Engineer: The target is S-adenosylmethionine decarboxylase from Actinomycetes, possibly a single domain of it: MLDFDFSGTHVIADVYDIEPQAVSDESRIVAALAEGITRSGATICGMQTKRFEPAGFTAMFLLSESHVSVHTYPDQNSLFFDAFTCGSRCNPERVIDHLIAALGECSHRVEIIKRGGPGEIYTRTAA

The starting design is a 65-residue minibinder: MTEAEKQRMFARAQAEAERMSDDELARGIERARAALRGSGGSDYETLIRYVAYLQVYQQRQQARQ

Backbone model:
């Protein structure tokens, strides 16, 4: 039987108080994301990065199961993270766990949202 | 480095990975991982290779299931 699986897990994180050298280290952050994605059970389809002036970068991974992204703010020693994987097979929390471990000392706030289920739904009507 | 240069580098690494055996890929992944730990984070070519090798390796493992 083929299951139609309109569901997924969205992990959203704010990470702050990051050591300046760690938050600016694109290679460390991207490598940690790639390793965490592997450990989550997700499959990498592609990757893009973009540096911004005067500082910061965005990294985005396209996955077979959806996506992972990071946006860094070095002048505030902070970054935004999100990871979404469809279905229930993958564990996207492993991505944020690996990233936090790679950054060393930092503070964080993590929210985990189950999508496609009976949670609160906000409907907007087009004008 | 331009976005186009990054894309070409990634495509070359993918093509290289596709010509490698599973054992060669696993060893290449481990070497890239070790190099990234030791480099202080400045080696974008090694990073691209790491990601590309992981991608090809994972796709092969999934194709066997």
């Amino acid at each position: 039987m083929l299951d139609f699986d309109f569901s997924g897990t969205h992990v959203i994180a704010d990470v702050y108080d990051i050591e300046p050298q760690a938050v600016s280290d694109e290679s460390r952050i991207v490598a940690a994301l790639a390793e965490g994605i592997t450990r989550s059970g997700a499959t990498i389809c592609g990757m893009q990065t973009k540096r911004f002036e005067p500082a910061g970068f965005t990294a985005m991974f396209l996955l077979s199961e959806s996506h992972v992204s990071v946006h860094t703010y070095p002048d505030q020693n902070s970054l935004f993270f999100d990871a979404f994987t469809c279905g229930s097979r993958c564990n996207p929390e492993r991505v944020i766990d690996h990233l936090i471990a790679a950054l060393g000392e930092c503070s964080h706030r993590v929210e985990i949202i189950k999508r496609g289920g009976p949670g609160e739904i906000y409907t907007r009507t087009a004008a | 480095m331009t976005e186009a240069e990054k894309q070409r580098m990634f495509a070359r690494a993918q093509a290289e990975a596709e010509r490698m055996s599973d054992d060669e890929l696993a060893r290449g992944i481990e070497r890239a991982r070790a190099a990234l730990r030791g480099s202080g984070g400045s080696d974008y070519e090694t990073l691209i290779r790491y990601v590309a090798y992981l991608q090809v390796y994972q796709q092969r493992q999934q194709a066997r299931q």

How does it sit?

Analyst: The structures and binding effects here are all computed, so take them as plausible estimates rather than measurements. The binder's third helix lies along a target helix and the neighbouring loop and strand. Binder Y44, L47, Y50, V51 and L54 cover target E26, S27, V30, A31, A34 and M47, while binder Q55, Q58 and Q62 hydrogen-bond to the target stretch from A42 to C45. The first two helices add polar contacts.

Engineer: The first round is K6L+Q59N. Binder K6, in helix 1, hydrogen-bonds to target T49, and Q59, in helix 3, grazes target T43 and I44. Is the pair expected to enhance or reduce affinity?

Analyst: It is expected to reduce it. The variant cannot be placed reliably on the target. Leucine cannot make lysine's side-chain hydrogen bond, which may matter, but either substitution could be responsible.

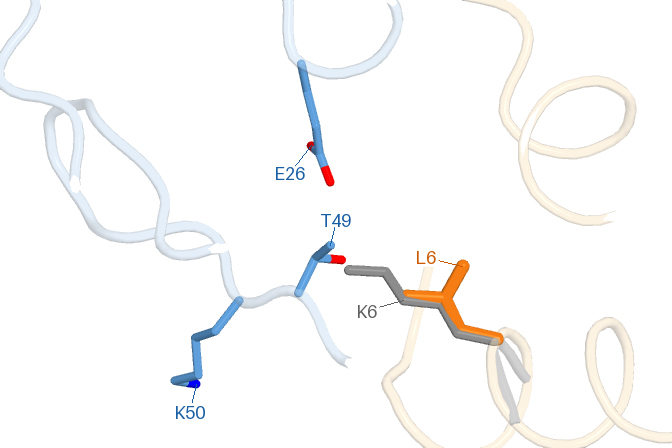
K6L near target E26, T49 and K50, overlaid on the earlier pose, with the old side chain gray, the new one orange and target residues blue. Dashes in these pictures mark polar contacts in a single prediction; the description keeps to bonds found in a majority of the models.

Engineer: In helix 3, Q58 hydrogen-bonds to the target backbone at A42 and I44, Q62 bonds to target T43, and both rest against T43. How is binding affected by Q58Y+Q62S?

Analyst: It isn't much, by the prediction. The binder shifts, with Y58 lying against target T38 and R39 and hydrogen-bonding to the latter, while S62 has no lasting contact. Gains and losses seem to cancel, and the starting design stays.

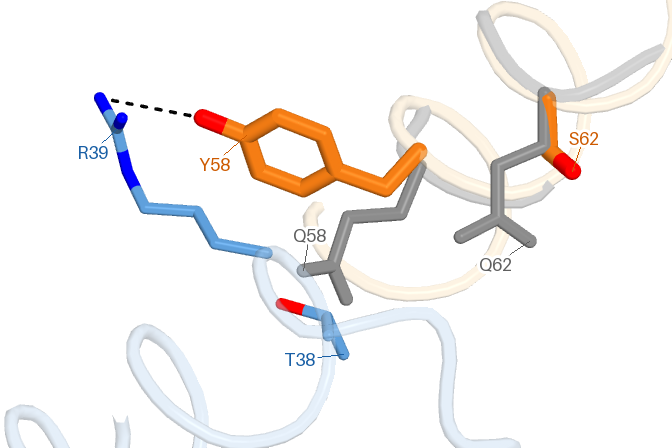
Q58Y+Q62S beside target T38 and R39, with the old binder overlaid on the new pose.

Engineer: Tell me whether A26E affects binding. That alanine sits in binder helix 2, without consistent target contact.

Analyst: It doesn't appear to in the prediction. The glutamate finds no partner either, which probably explains it. Binder G41 loses its bond to target S27 and Q62 its packing on target T43, at no evident cost. The substitution is not kept.

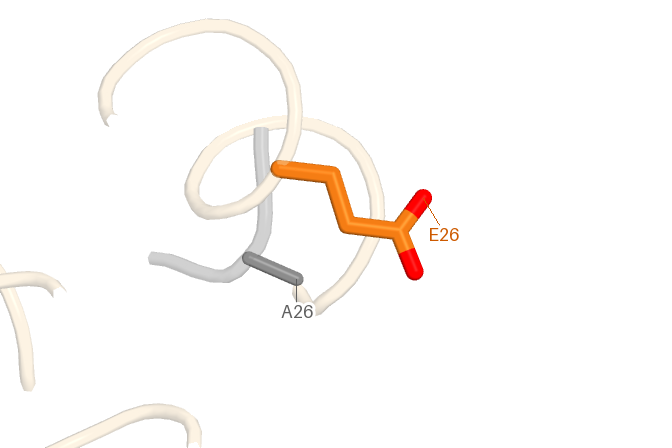
A26E, with no target residue near enough to draw.

Engineer: Binder Y57, in helix 3, also lacks a regular partner on the target. Quick check on Y57R: gain, loss or wash?

Analyst: A predicted wash, so tyrosine stays. Arginine doesn't engage the target either, and the reshuffled backbone hydrogen bonds elsewhere seem to make little difference.

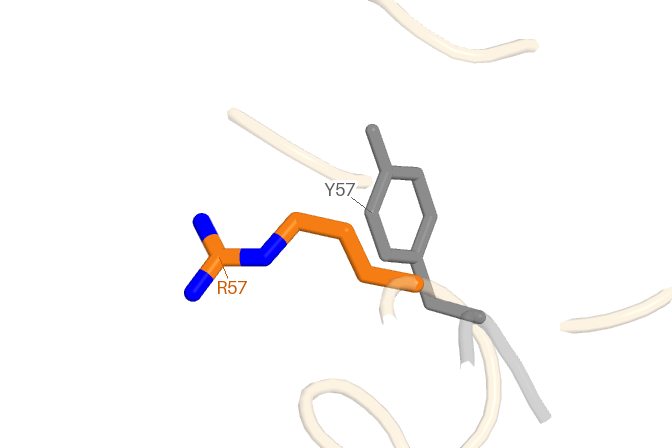
Y57R, with no target residue within drawing range.

Engineer: V51, in the middle of helix 3, rests on target M47. Does V51L give stronger binding than the best design so far?

Analyst: No, predicted binding weakens, and no dependable pose emerges. Leucine is just as much a hydrophobe but reaches farther, so this spot may have little spare room.

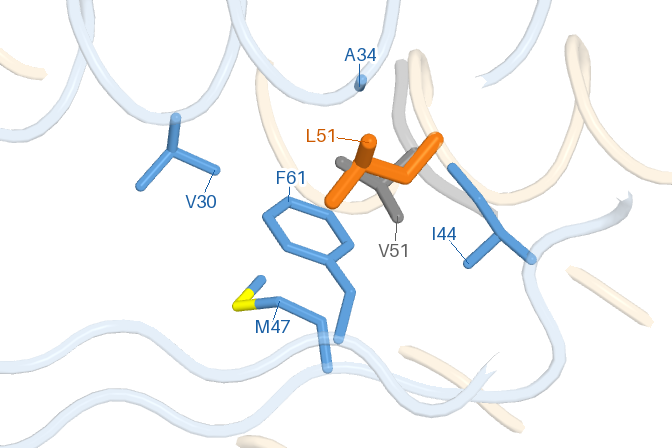
V51L among target V30, A34, I44, M47 and F61.

Engineer: R33, in binder helix 2, forms a salt bridge with target E35, and Q58 holds the target loop at A42 to I44. What would you expect R33Y+Q58R to do to binding, if anything?

Analyst: I would expect it to strengthen binding, and this becomes the best design so far. The pose shifts: Y33 settles on target A31, and R58 takes over the bridge to target E35, touching T38 despite the like charge of nearby R39. Binder F10 now covers target I44, C45 and G46. The added nonpolar contact may help, but neither substitution can take the credit alone.

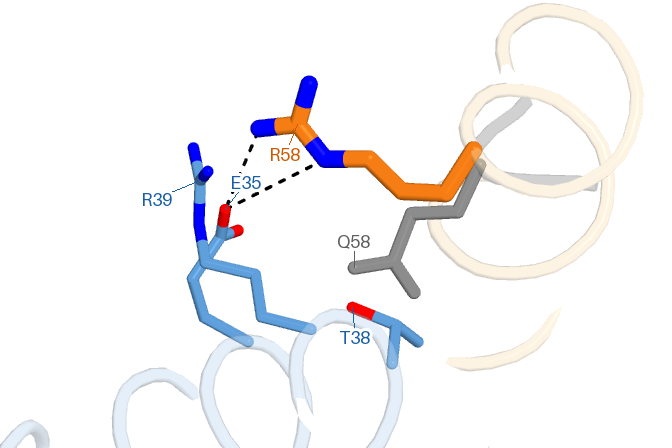
Q58R beside target E35, T38 and R39, with the old binder overlaid on the new pose.

Engineer: On that design, K6 touches and hydrogen-bonds to target Q48, and F10 lies over target I44 to G46. Is K6L+F10Y, both in helix 1, expected to enhance or reduce affinity?

Analyst: It is expected to reduce it sharply, with no trustworthy pose. Burying tyrosine's hydroxyl without a partner could be costly, but K6L has now appeared in two losing pairs, so the blame is unresolved.

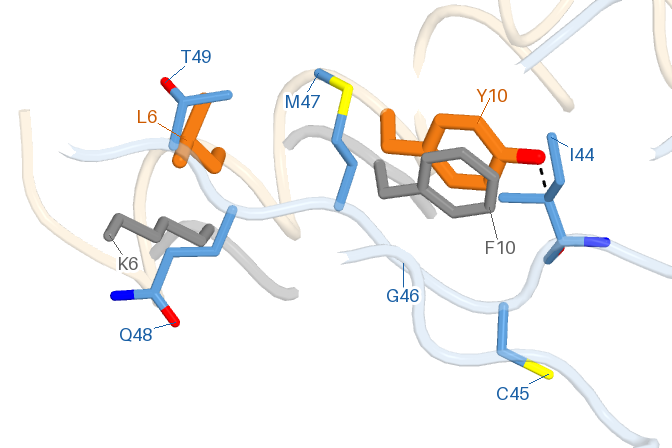
K6L+F10Y along the target stretch from I44 to T49.

Engineer: G40, in a binder loop, has no stable contact. Q55, in helix 3, sits against target T43 and I44 and bonds to the I44 backbone. How is binding affected by G40S+Q55I?

Analyst: Negatively, according to the prediction, and the placement becomes uncertain. Isoleucine lacks the amide that bonds to the target backbone, and serine might also restrict a loop shape that glycine allows.

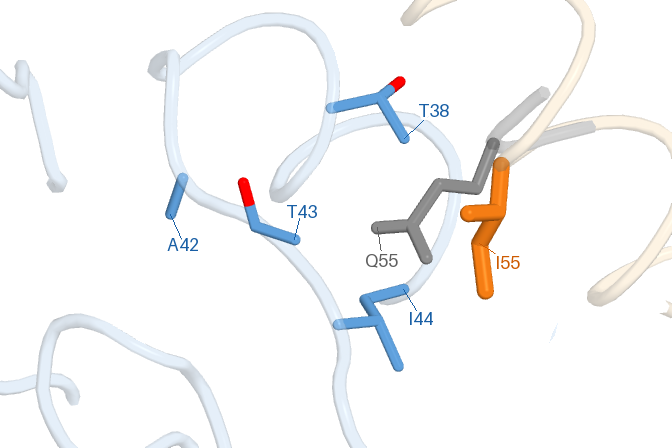
Q55I beside target T38, A42, T43 and I44.

Engineer: In helix 3, V51 now nestles against target A34, I44 and F61, and L54 against target A34 and E35. Tell me whether V51A+L54Q affects binding.

Analyst: It seems to: modelled binding weakens greatly, and there is no reliable pose. Shrinking one side chain and making the other polar probably strips hydrophobic packing from the centre of the interface.

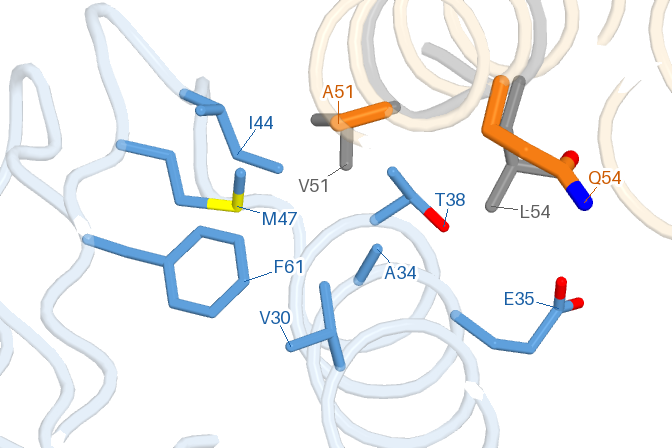
V51A+L54Q near target A34, E35, I44 and F61, overlaid on the earlier pose.

Engineer: Binder E3, early in helix 1, hydrogen-bonds to target Q48. Is E3N a gain, a loss or a wash?

Analyst: A computed wash, and it isn't carried forward. Asparagine keeps the hydrogen bond and also leans on target Q48, suggesting that the negative charge is dispensable.

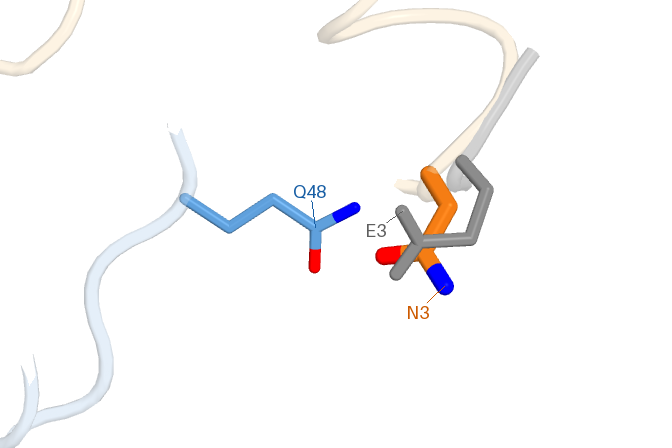
E3N beside target Q48.

Engineer: Binder F10 covers target I44 to G46, while binder R58 pairs with target E35 and touches T38. Does F10I+R58F bind more strongly than the best design so far?

Analyst: No, binding is predicted to weaken. The binder adopts a different pose, where I10 has no persistent contact and F58 lies on target A31 and E35. The ring and the salt bridge may have helped set the earlier orientation, but their shares can't be separated.

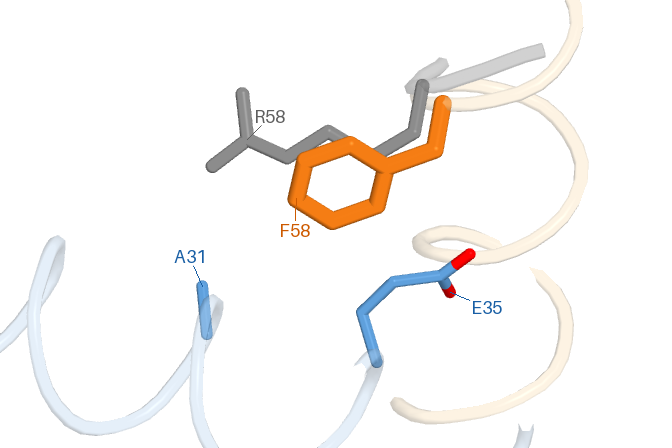
R58F beside target A31 and E35, with the old binder overlaid on the new pose.

Engineer: What would you expect from V51A+R58L? It replaces the valine against target A34, I44 and F61, and the arginine paired with target E35.

Analyst: Probably weaker binding, going by the prediction. A51 only brushes target A34. L58 fits against target E35, T38 and R39 but cannot form a salt bridge. An underfilled centre is a plausible cause, since both pairs containing V51A lose.

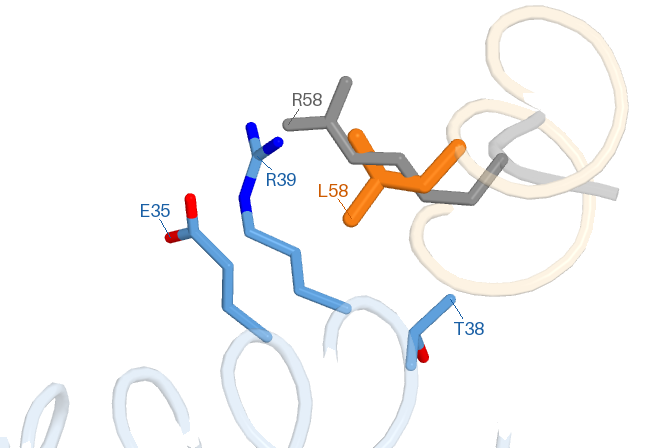
R58L beside target E35, T38 and R39.

Engineer: Y50, in helix 3, lies on target A31. Is Y50W expected to enhance or reduce affinity?

Analyst: It is expected to reduce it. There is no convincing pose to inspect, but the larger ring system may not fit so close to the target helix.

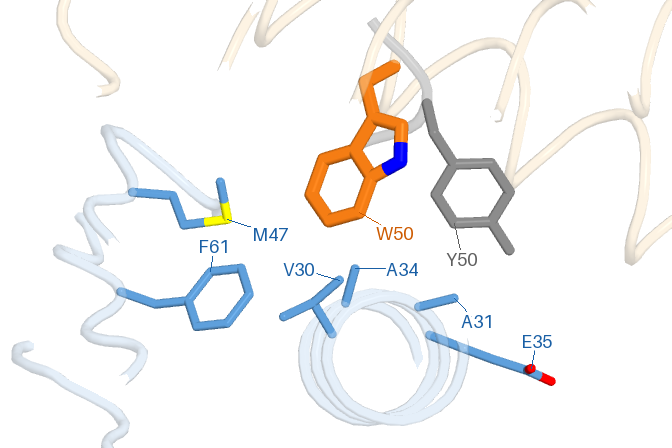
Y50W near target V30, A31, A34 and E35.

Engineer: How is binding affected by E3Q+R58P? Binder E3 bonds to target Q48, and R58 bridges to target E35.

Analyst: Very negatively in the prediction, with no settled placement. Proline is the likelier culprit, because it lacks the backbone hydrogen a helix needs and position 3 has already tolerated an amide. That remains an inference.

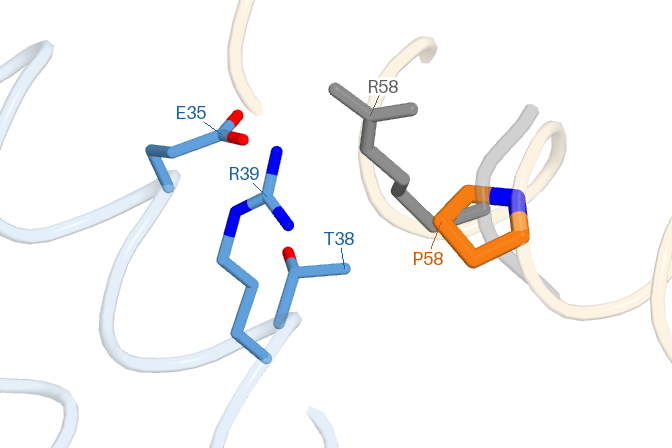
R58P beside target E35, T38 and R39.

Engineer: Tell me whether Y50L+R58Q affects binding. It replaces the ring on target A31 and the arginine by target E35 and T38.

Analyst: It doesn't appear to: predicted binding is about level, and the pair is not adopted. L50 skims target S27 and A31, and Q58 rests on target E35 and T38. The salt bridge therefore looks nonessential, unless the leucine compensates for its loss.

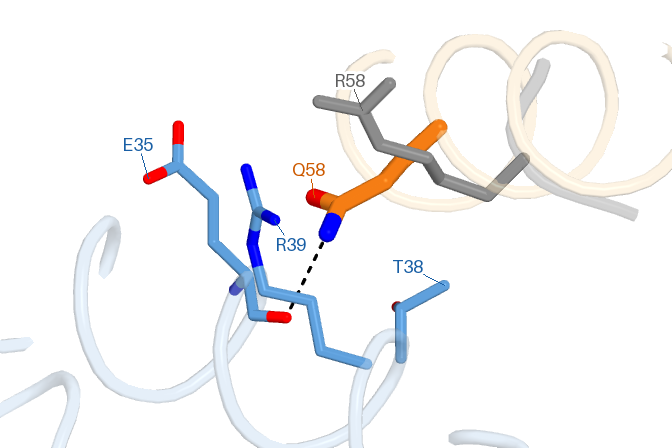
R58Q beside target E35, T38 and R39.

Engineer: S42, in the binder loop before helix 3, touches target E26. Q61, late in that helix, has no regular contact. Quick check on S42T+Q61E: gain, loss or wash?

Analyst: A large predicted gain, making this the best design so far. T42 hydrogen-bonds to target R51 and presses against R51 and F57, while E61 stays unengaged. Binder F10 also reaches target M47, and binder L36 meets target V30. Threonine keeps a hydroxyl and adds a methyl, which plausibly suits this partly aromatic patch, though E61 could contribute through charge or helix stability.

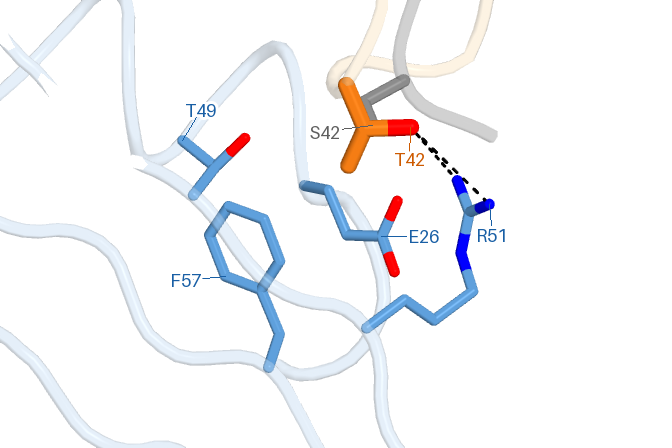
S42T among target E26, T49, R51 and F57.

Engineer: In that design, binder L54 spans target A34, E35 and T38. Does L54I bring stronger binding?

Analyst: No, computed binding weakens greatly. I54 keeps target A34 and E35 but trades T38 for A31. Binder F10, Y33 and L36 lose their contacts with target M47, A31 and V30, respectively. Branching next to the backbone may change how the helix seats, loosening packing elsewhere.

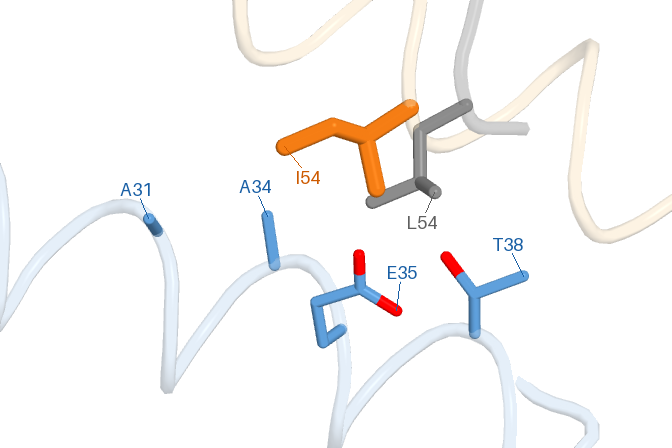
L54I against target A31, A34, E35 and T38.

Engineer: Binder K6 now only grazes target Q48, and L47, in helix 3, sits on target V30 and M47. What would you expect K6F+L47H to do?

Analyst: I would expect much weaker binding. F6 reaches target M47, while H47 leaves it and lies on target E26 and V30. Binder F10 also loses target M47, and T42 its hydrogen bond to target R51. Polar histidine probably suits the hydrophobic patch poorly, and F6 may compete with F10.

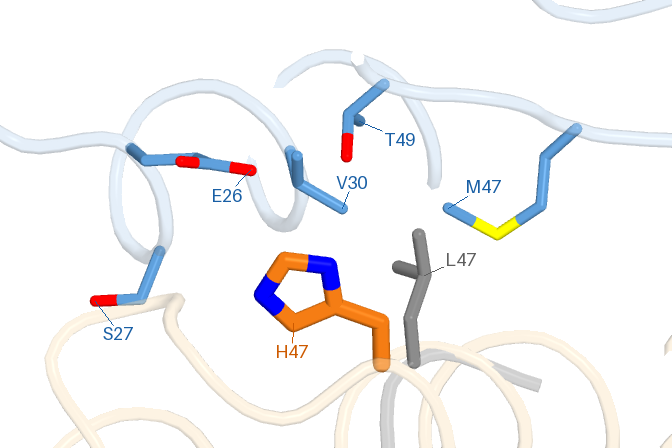
L47H near target E26, S27, V30, M47 and T49.

Engineer: I48, in helix 3, also touches target M47. Is I48A expected to enhance or reduce affinity?

Analyst: It is expected to enhance it, and the substitution is kept. A48 hardly reaches target M47, but binder Y44 now rests there, giving up target Q48 and T49. Binder L36 gains target A31, and Y50 gains target A34. Removing bulk may let the neighbours settle closer.

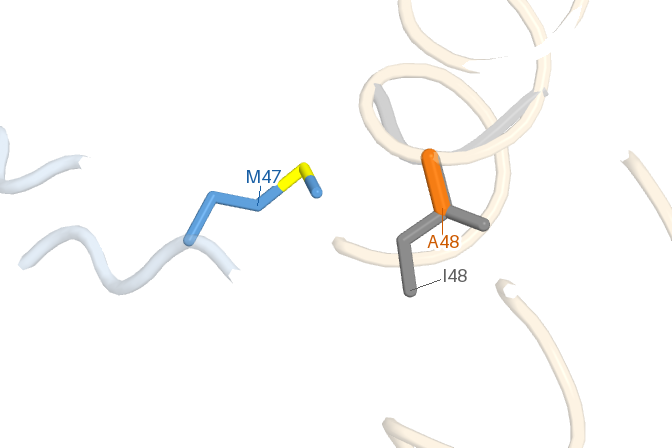
I48A beside target M47.

Engineer: Which design is best overall?

Analyst: The one carrying R33Y+S42T+I48A+Q58R+Q61E. It is predicted to bind far better than the start, with a confidently modelled interface: MTEAEKQRMFARAQAEAERMSDDELARGIERAYAALRGSGGTDYETLARYVAYLQVYRQREQARQ

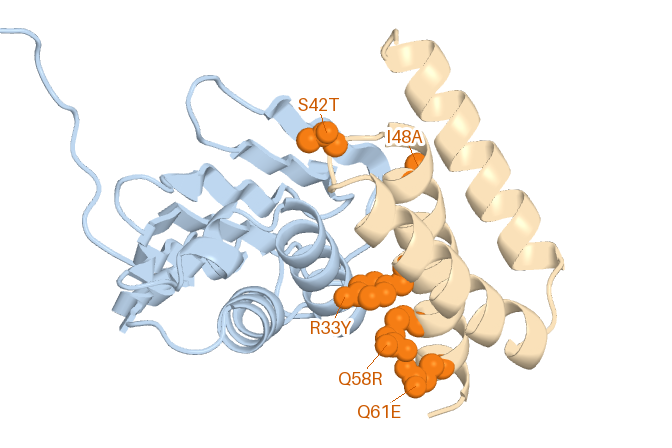
The final complex, with the target pale blue, the binder pale orange and side chains that differ from the start as orange spheres.

Engineer: What does this target want from a binder?

Analyst: The predictions favor a closely fitted hydrophobic face over target V30, A31, A34, I44 and M47. Binder L47, V51 and L54 form its centre, flanked by F10, Y33, L36, Y44 and Y50, with a small residue at 48. Around it they favor polar partners: threonine at 42 for target R51 and F57, glutamine at 55 for the target I44 backbone, and arginine at 58 for target E35, though glutamine may serve there.

They disfavor leucine at 51, isoleucine at 54 and tryptophan at 50, so shape seems to matter even among hydrophobic residues. Less certainly, because the evidence comes from pairs, they argue against alanine at 51, polar residues at 47 or 54, hydrophobic ones at 6 or 55, replacing F10, and proline in helix 3.